# Side-chain changes in a minibinder against an Impact N-terminal domain-containing protein

The target is an Impact N-terminal domain-containing protein from Bacillota, or possibly one domain of it.

Target sequence: MNYKTIKNDGIFEEEIKKSRFICQLKRVDTEEEGRQFIAQIKKEHYKATHSCSAMIIGEHAEIKRSSDDGEPSGTAGVPMLTVLEKQGLTNVVAVVTRYFGGIKLGAGGLIRAYSGSVANALKENWSS

Starting binder: MKAYYKYLSDNVLAAFYEDDNGNEMAILMIFEDDKLFDLVYKKEGDKWVFQPDEYFPYYYLFQ

In silico complex, binder last:
């Protein structure tokens, strides 16, 4: 294994201004597996406002994908992907599901919430 | 609203966006010593003015 990935699949949940943010991390070997995980989460959390995602696939991190899933453009997927990148990870998908709690976070608030959710999930489930 | 990104260095990513009042804003996402720090700035005239804790009450730290 010539790359860094998460040791275990993981989950972390937090509340920010009444919104619930649920970050789920999964080790995957292909982009298709990542897409299947995203689809599974969207089905499980069909009533959630958003299920934003980021993934990095490949021994050399050659495949990188992200989705804002209806959040304002650039406020979720890129922050999430950046956290995975800066931790040197690949073969991982992160999905952050948001249940809107009635208090708007603004674009800046969303950027911080999504990046923080992935960072906290990695901290709780870190691999070496 | 949209966010646009520019790396200022290998470890500092700037996110530029417009707030609900139309103000030009920037977040500096700083990745340092396995930590994530956010600093928020508002553009006033030709200068970026630091905005302590106006939009986020919390820092997120990872490992």
């Amino acid at each position: 294994m010539n790359y860094k990935t998460i040791k275990n699949d993981g989950i972390f949940e937090e509340e920010i201004k009444k919104s619930r943010f649920i970050c789920q991390l999964k080790r995957v070997d292909t982009e298709e597996e990542g897409r299947q995980f995203i689809a599974q989460i969207k089905k499980e959390h069909y009533k959630a406002t958003h299920s934003c995602s980021a993934m990095i696939i490949g021994e050399h991190a050659e495949i990188k994908r992200s989705s804002d899933d209806g959040e304002p453009s650039g406020t979720a997927g890129v922050p999430m992907l950046t956290v995975l990148e800066k931790q040197g990870l690949t073969n991982v998908v992160a999905v952050v599901t948001r249940y809107f709690g009635g208090i708007k976070l603004g674009a800046g608030g969303l950027i911080r919430a999504y990046s923080g959710s992935v960072a906290n999930a990695l901290k709780e489930n870190w691999s070496s | 609203m949209k966010a646009y990104y520019k790396y200022l260095s290998d470890n500092v990513l700037a996110a530029f966006y417009e707030d609900d009042n139309g103000n030009e804003m920037a977040i500096l996402m700083i990745f340092e010593d396995d930590k994530l720090f956010d600093l928020v700035y508002k553009k006033e005239g030709d200068k970026w003015v630091f905005q302590p804790d106006e939009y986020f009450p919390y820092y997120y730290l990872f490992q």

All structures and binding outcomes here are predictions from a computer model of the interface, not measurements.

## Trial 1: A15S/M25K

With A15S/M25K, computed binding goes down, and the starting binder remains the working design. In binder strand 2, Ala15 only grazes target Ile111, as does the serine replacing it. Position 25, in strand 3, has no consistent target contact as methionine or lysine. Both changes add polarity, and some contacts near the binder's C-terminus rearrange, but the contacts offer no clear explanation.

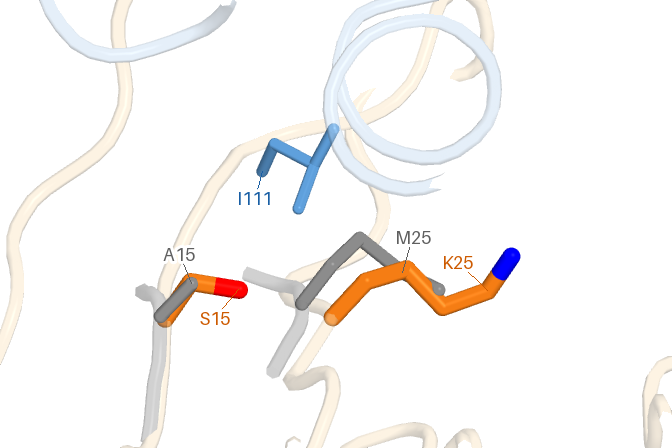
A15S/M25K and target Ile111, with old side chains in gray, new ones in orange and the target residue in blue. The close-ups each come from a single predicted structure, whose polar contacts are dashed; the discussion ignores those that don't recur across predictions.

## Trial 2: L36E

L36E is predicted to be strongly deleterious and is discarded. Leu36, in binder strand 4, rests against Ser115 on a target helix, whereas the glutamate variant cannot be placed reliably on the target. A plausible reason is the cost of stripping water from a carboxylate where a hydrocarbon side chain used to sit.

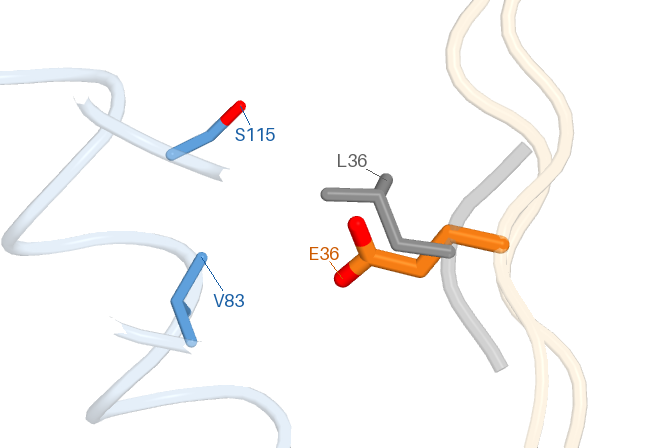
L36E near target Val83 and Ser115, with the variant superimposed on the earlier design's pose.

## Trial 3: F31Q/Y58E

The F31Q/Y58E variant is a poorer predicted binder and is not kept. Phe31, in binder strand 3, covers Thr82, Val83 and Lys86 on a target helix, while glutamine reaches only Lys86. In strand 6, Glu58 loses the tyrosine's faint contact with target Arg112. The binder also shifts on the target. Losing the phenyl ring's nonpolar surface may matter, although the two changes cannot be separated here.

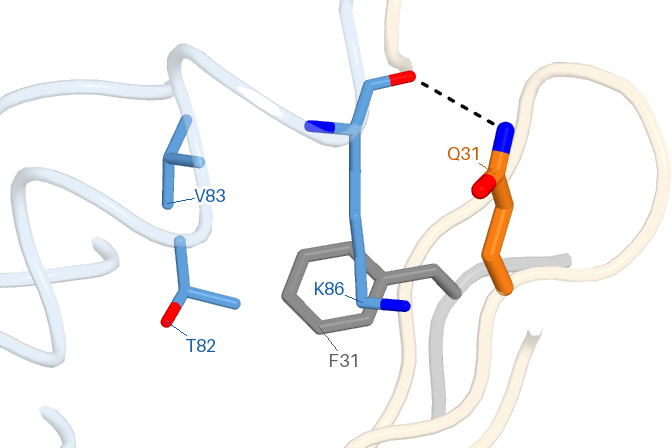
F31Q with target Thr82, Val83 and Lys86.

## Trial 4: Y5M/F56Y

Y5M/F56Y is predicted to weaken binding greatly, so both changes are dropped. Tyr5, in binder strand 1, hydrogen bonds to the backbone of target Gly74 and lies against Gly74, Val78 and Pro79. The binder's loop residue Phe56 meets target Arg112. Methionine lacks tyrosine's ring and hydroxyl, which suggests one cause, but the variant has no dependable bound model and F56Y may contribute.

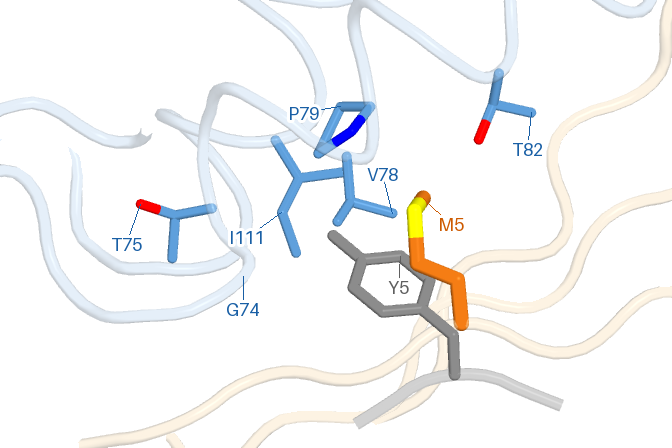
Y5M among target residues including Gly74, Val78 and Pro79.

## Trial 5: I27M

I27M is predicted to be beneficial and enters the working design. In binder strand 3, methionine touches the same target residues as isoleucine: Gly108, Ile111 and Arg112. The differences lie elsewhere. Binder Tyr17 and Met29 now reach Ile111 and Leu61 meets target Gln87, while Phe56 leaves Arg112 and Phe62 leaves target Ala119. A flexible, unbranched side chain may let the neighbouring residues settle more closely around Ile111.

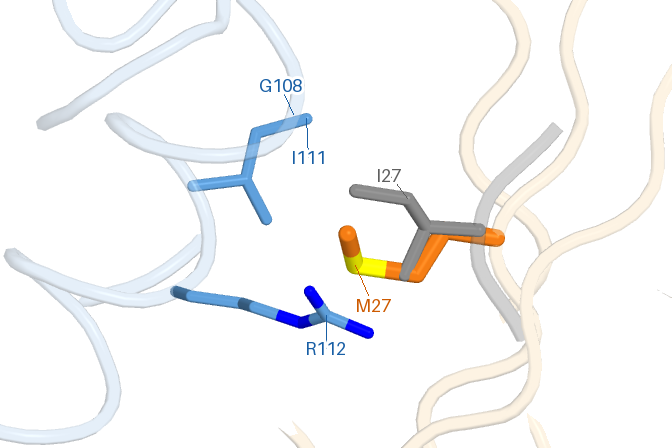
I27M facing target Gly108, Ile111 and Arg112.

## Trial 6: L61V/F62W

The pair L61V/F62W is predicted to be neutral, leaving the working design as it is. In the binder's C-terminal loop, Leu61 contacts target Gln87 and Ala119, and Phe62 contacts target Gln87, Leu89 and Trp126. Neither replacement stays in touch with the target. Since these contacts vanish at no evident cost, the tail probably contributes little in this form.

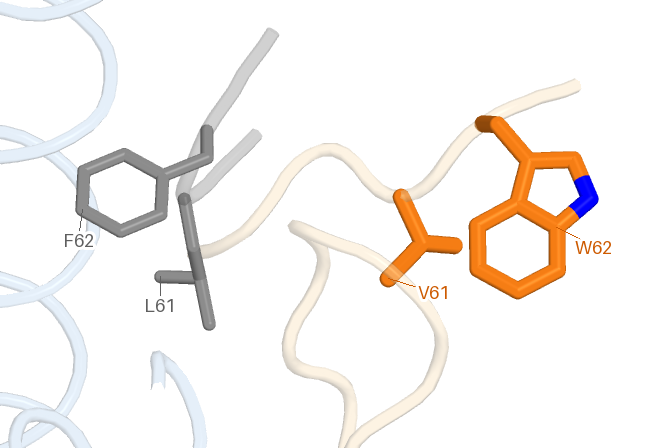
L61V/F62W with the old binder superimposed on the new pose and no target residue near enough to draw.

## Trial 7: P57G/F62M

With P57G/F62M, computed binding goes up, and both changes join I27M in the working design. In binder strand 6, Pro57 has no lasting target contact, while glycine brushes target Arg112. Met62 keeps the contact with target Trp126, reaches Leu122 in place of Leu89 and forms a backbone hydrogen bond to Gln87. Binder Leu61 loses target Ala119. Removing proline may free the backbone, and methionine may fit this nonpolar patch better, but neither change can be credited alone.

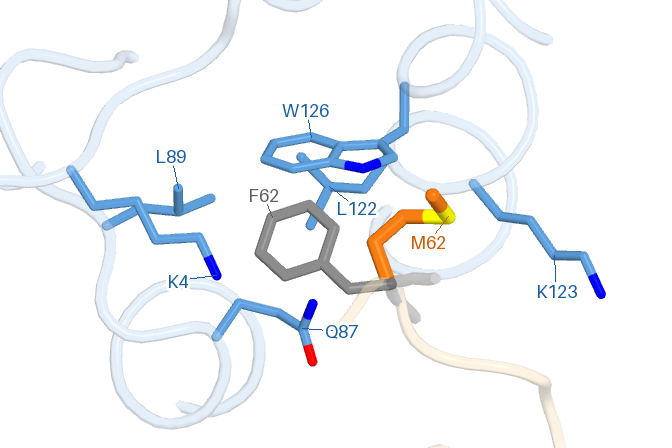
F62M with target residues including Gln87, Leu89, Leu122 and Trp126.

## Trial 8: Y17R/Y59R

Y17R/Y59R gives a much poorer predicted binder and is set aside. Tyr17, in binder strand 2, lies over target Ala107, Gly108 and Ile111. Tyr59, in strand 6, hydrogen bonds to the backbone of target Arg112 and covers Gly116 and Asn120. The model finds no convincing placement for the variant. Helix glycines leave flat surfaces that suit rings, and arginines may both fit these poorly and repel Arg112, though each change's share is unknown.

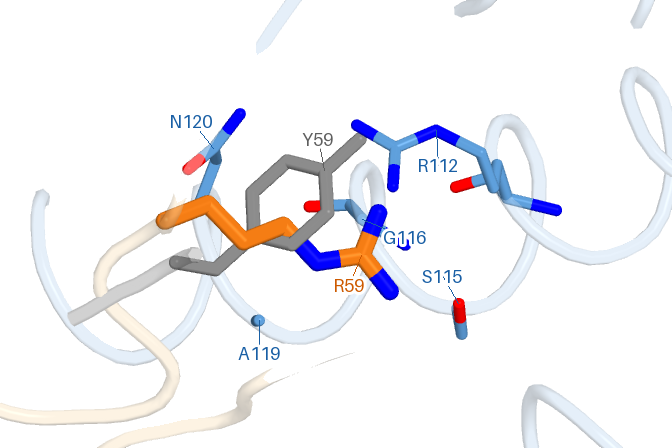
Y59R near target Arg112, Gly116 and Asn120, with the variant overlaid on the earlier design's pose.

## Trial 9: A3Q/F31E

Computed binding goes down sharply with A3Q/F31E, and neither change is retained. Ala3, in the binder's N-terminal loop, forms a backbone-to-backbone hydrogen bond with target Ser73 and sits against Gly74. Binder Phe31 covers target Thr82, Val83 and Lys86. The variant's bound arrangement is too uncertain to read. Glutamate could in principle pair with Lys86, but a charge beside Val83 may be costly, and glutamine may disturb the loop pairing.

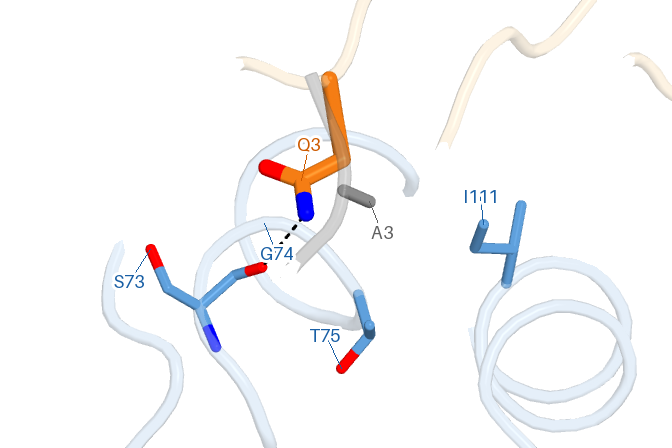
A3Q beside target Ser73, Gly74, Thr75 and Ile111.

## Trial 10: F31L

On its own, F31L is predicted to be strongly deleterious, so Phe31 stays. Leucine holds on to target Lys86 but loses Thr82 and Val83. Farther away, binder Tyr59 loses its hydrogen bond and its contacts with target Gly116 and Asn120, while binder Glu54 gains a backbone hydrogen bond to target Arg112. This trial isolates position 31 and suggests that hydrophobicity is not enough: the ring's reach and flat shape may help seat the whole binder.

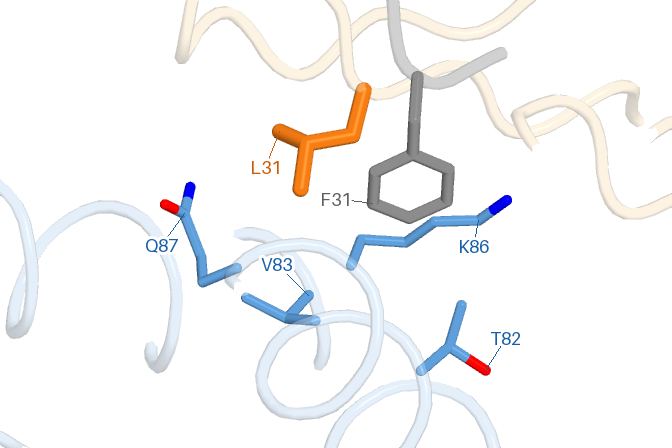
F31L with target Thr82, Val83, Lys86 and Gln87.

## Trial 11: Y7K/D20S

Y7K/D20S leaves computed binding about level and is not carried forward. Tyr7, in binder strand 1, leans on target Lys86, and lysine puts a like charge near that residue. In a binder loop, Ser20 loses the aspartate's marginal contact with target Gly106, which binder Met1 now touches. Flexible lysines may keep their charges apart in water, which would explain why the apparent repulsion is tolerated.

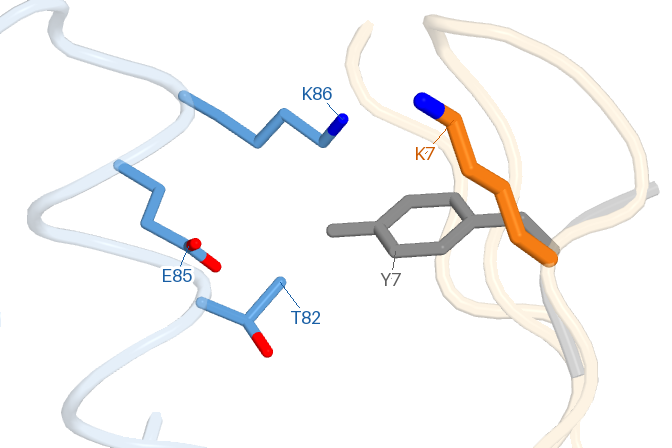
Y7K near target Thr82, Glu85 and Lys86.

## Trial 12: Y59W/M62K

Y59W/M62K is predicted to weaken binding, and the working design stands. Binder Trp59 contacts target Gly116 and Ala119, but loses Asn120 and the hydrogen bond to the Arg112 backbone. Binder Lys62 keeps target Trp126 while giving up Leu122 and the hydrogen bond to Gln87. The missing tyrosine hydroxyl, the new charge at a nonpolar patch, or both could be responsible.

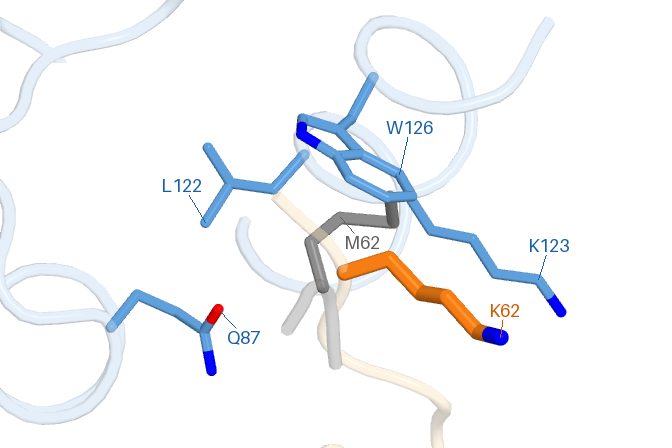
M62K with target Gln87, Leu122, Lys123 and Trp126.

## Trial 13: L13G

The L13G variant is a far poorer predicted binder and is discarded. Leu13, in binder strand 2, touches target Thr82, which glycine cannot reach. Binder Tyr7 also loses target Lys86 and Tyr59 loses target Asn120, although binder Ser9 gains a backbone hydrogen bond to Lys86. Glycine tends to destabilize strands, so the large effect may reflect a less well supported sheet as well as the missing contact.

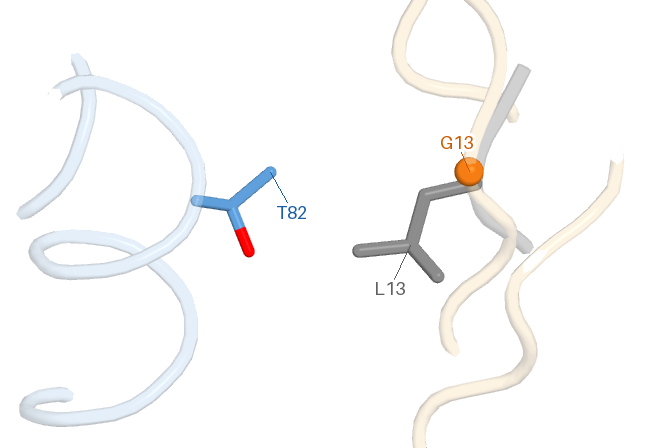
L13G opposite target Thr82.

## Trial 14: Y17W/F31M

Together, Y17W/F31M are predicted to be highly deleterious, and neither is kept. Binder Trp17 meets the same target residues as tyrosine: Ala107, Gly108 and Ile111. Binder Met31 retains target Thr82 and Lys86 but misses Val83, as glutamine and leucine do at this position. That pattern points to Val83 as an important contact, although tryptophan's extra bulk may carry its own cost.

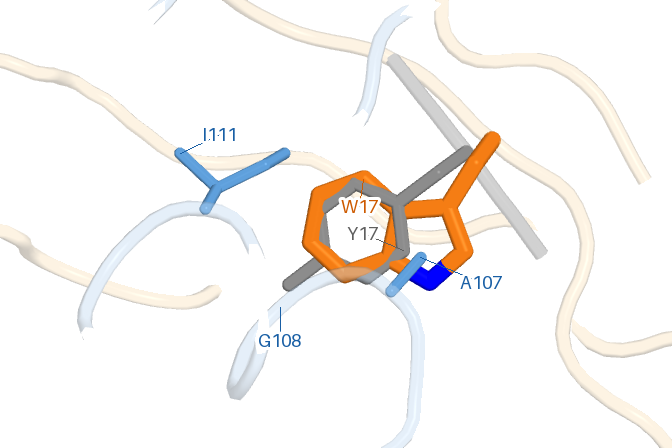
Y17W with target Ala107, Gly108 and Ile111.

## Trial 15: M62D

M62D sends computed binding down, so Met62 remains. Aspartate only skims target Trp126 and loses both Leu122 and the backbone hydrogen bond to Gln87. Binder Tyr59 also loses its hydrogen bond to target Arg112, while Leu61 regains target Ala119. Because the tail loses its contacts without penalty in trial 6, the cause may be the added charge or the disturbance of Tyr59. Both readings also fit trial 12.

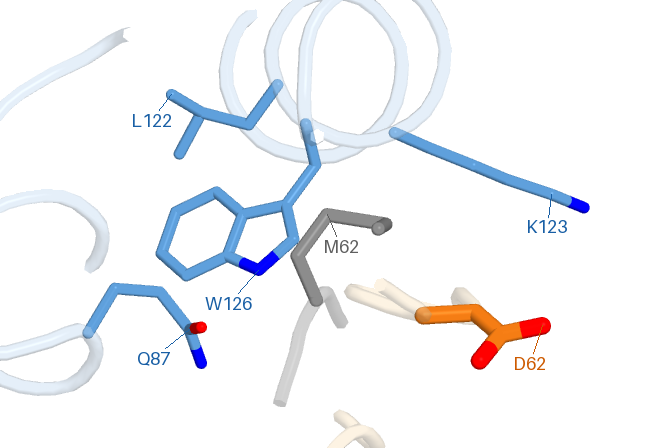
M62D near target Gln87, Leu122, Lys123 and Trp126.

## Trial 16: A3Y

A3Y is predicted to weaken binding severely and is rejected. The tyrosine spreads across target Ser73, Gly74, Thr75, Ala107 and Ile111, but the backbone hydrogen bond between binder position 3 and Ser73 disappears, and binder Met1 leaves target Pro72. The large ring probably pries the two loops out of register. Broader side-chain contact need not make up for a lost backbone pairing.

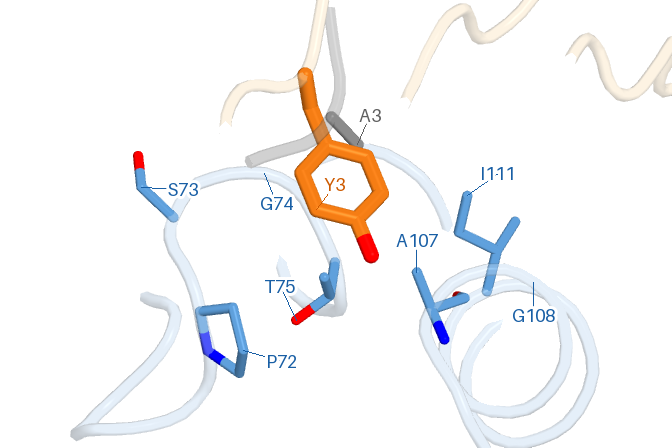
A3Y among target residues including Ser73, Gly74, Thr75, Ala107 and Ile111.

## Trial 17: Y5I

Y5I yields a poorer predicted binder and is not adopted. Isoleucine preserves the nonpolar contacts with target Val78 and Pro79, but neither touches Gly74 nor hydrogen bonds to its backbone. Elsewhere, binder Met1 reaches target Gly106 and binder Tyr7 hydrogen bonds to target Glu85, without making up the difference. Tyrosine seems to suit this site because it combines a nonpolar ring with a hydroxyl that reaches the target loop.

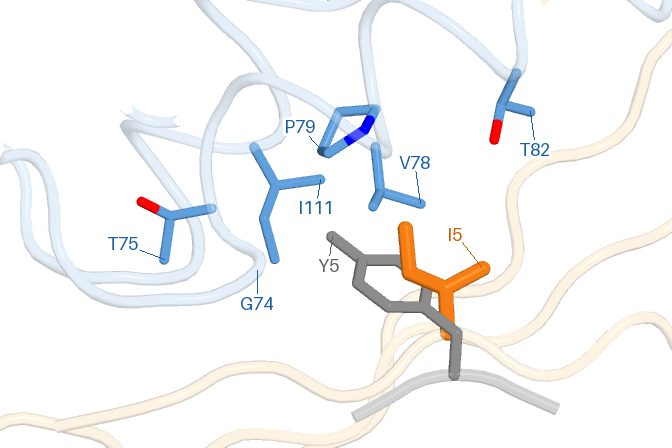
Y5I with target residues including Gly74, Val78 and Pro79.

## Trial 18: A15L/F31L

With A15L/F31L, computed binding goes down steeply, and the working design is unchanged. Binder Ala15 lies at the edge of target Ile111 and Phe31 spans target Thr82, Val83 and Lys86, but no trustworthy complex emerges for the variant. F31L alone is already very costly in trial 10. A larger side chain at position 15 does not rescue it, and its separate effect is unknown.

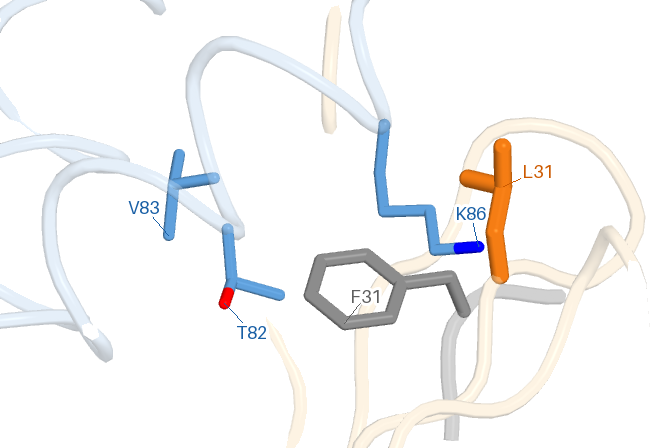
F31L beside target Thr82, Val83 and Lys86.

## Trial 19: A3V/E18D

A3V/E18D is predicted to be neutral and is not taken up. Binder Val3 preserves the backbone hydrogen bond with target Ser73 and the contact with Gly74, and adds Thr75 and Ile111. In strand 2, Asp18 loses the glutamate's slight contact with target Ala107. Set beside A3Y, this suggests that position 3 accepts modest growth as long as the backbone pairing survives.

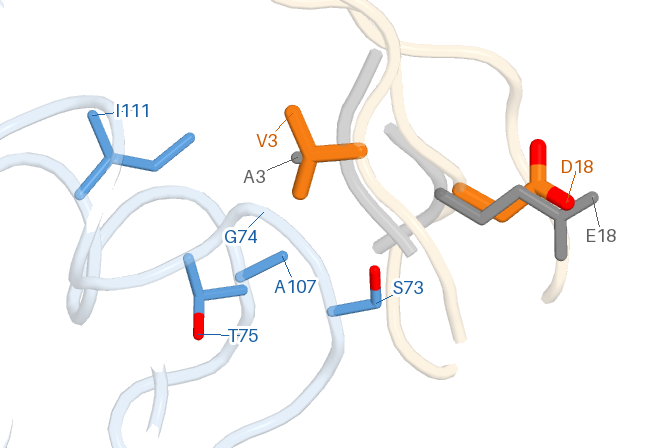
A3V/E18D with target Ser73, Gly74, Thr75, Ala107 and Ile111.

## The final design

The best design carries I27M/P57G/F62M. It is a much better predicted binder than the starting design, and its interface is modelled with confidence.

Final sequence: MKAYYKYLSDNVLAAFYEDDNGNEMAMLMIFEDDKLFDLVYKKEGDKWVFQPDEYFGYYYLMQ

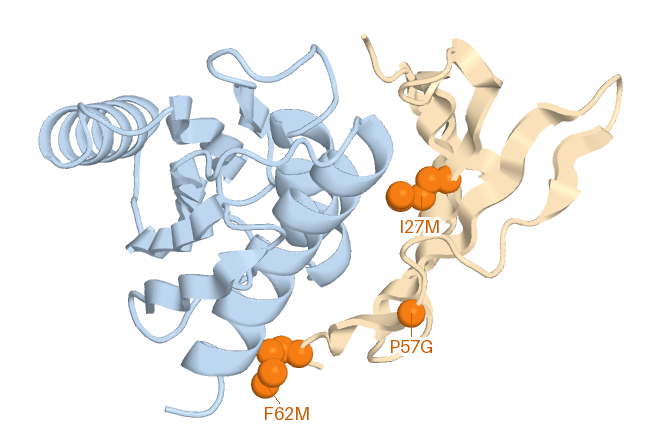
The final complex, with the target in pale blue, the binder in pale orange and the changes I27M/P57G/F62M as orange spheres.

## What the predictions favor for this target

Along the target helix bearing Thr82, Val83 and Lys86, the predictions favor phenylalanine at binder position 31, supported by Leu13. Every variant lacking that ring fares worse, even with leucine or methionine in its place. At the target's Ser73 and Gly74 loop, they favor hydrogen bonds to the backbone, made by a small residue at binder position 3, alanine or valine, and by tyrosine at position 5.

On the target helix running through Gly108, Ile111, Arg112 and Gly116, the favored binder has methionine at position 27 and keeps Tyr17 and Tyr59, although those tyrosines are tested only in paired changes. Binder Asp38 forms a modelled salt bridge with Arg112 that no trial probes. Near target Leu122 and Trp126, the preference is for an uncharged, flexible methionine at binder position 62, accompanied by Gly57.

The predictions argue against glutamate at binder position 36, a charge at 62, glycine at 13 and a bulky ring at 3. Positions 7, 18, 20 and 61 appear more forgiving, at least in the pairs tried.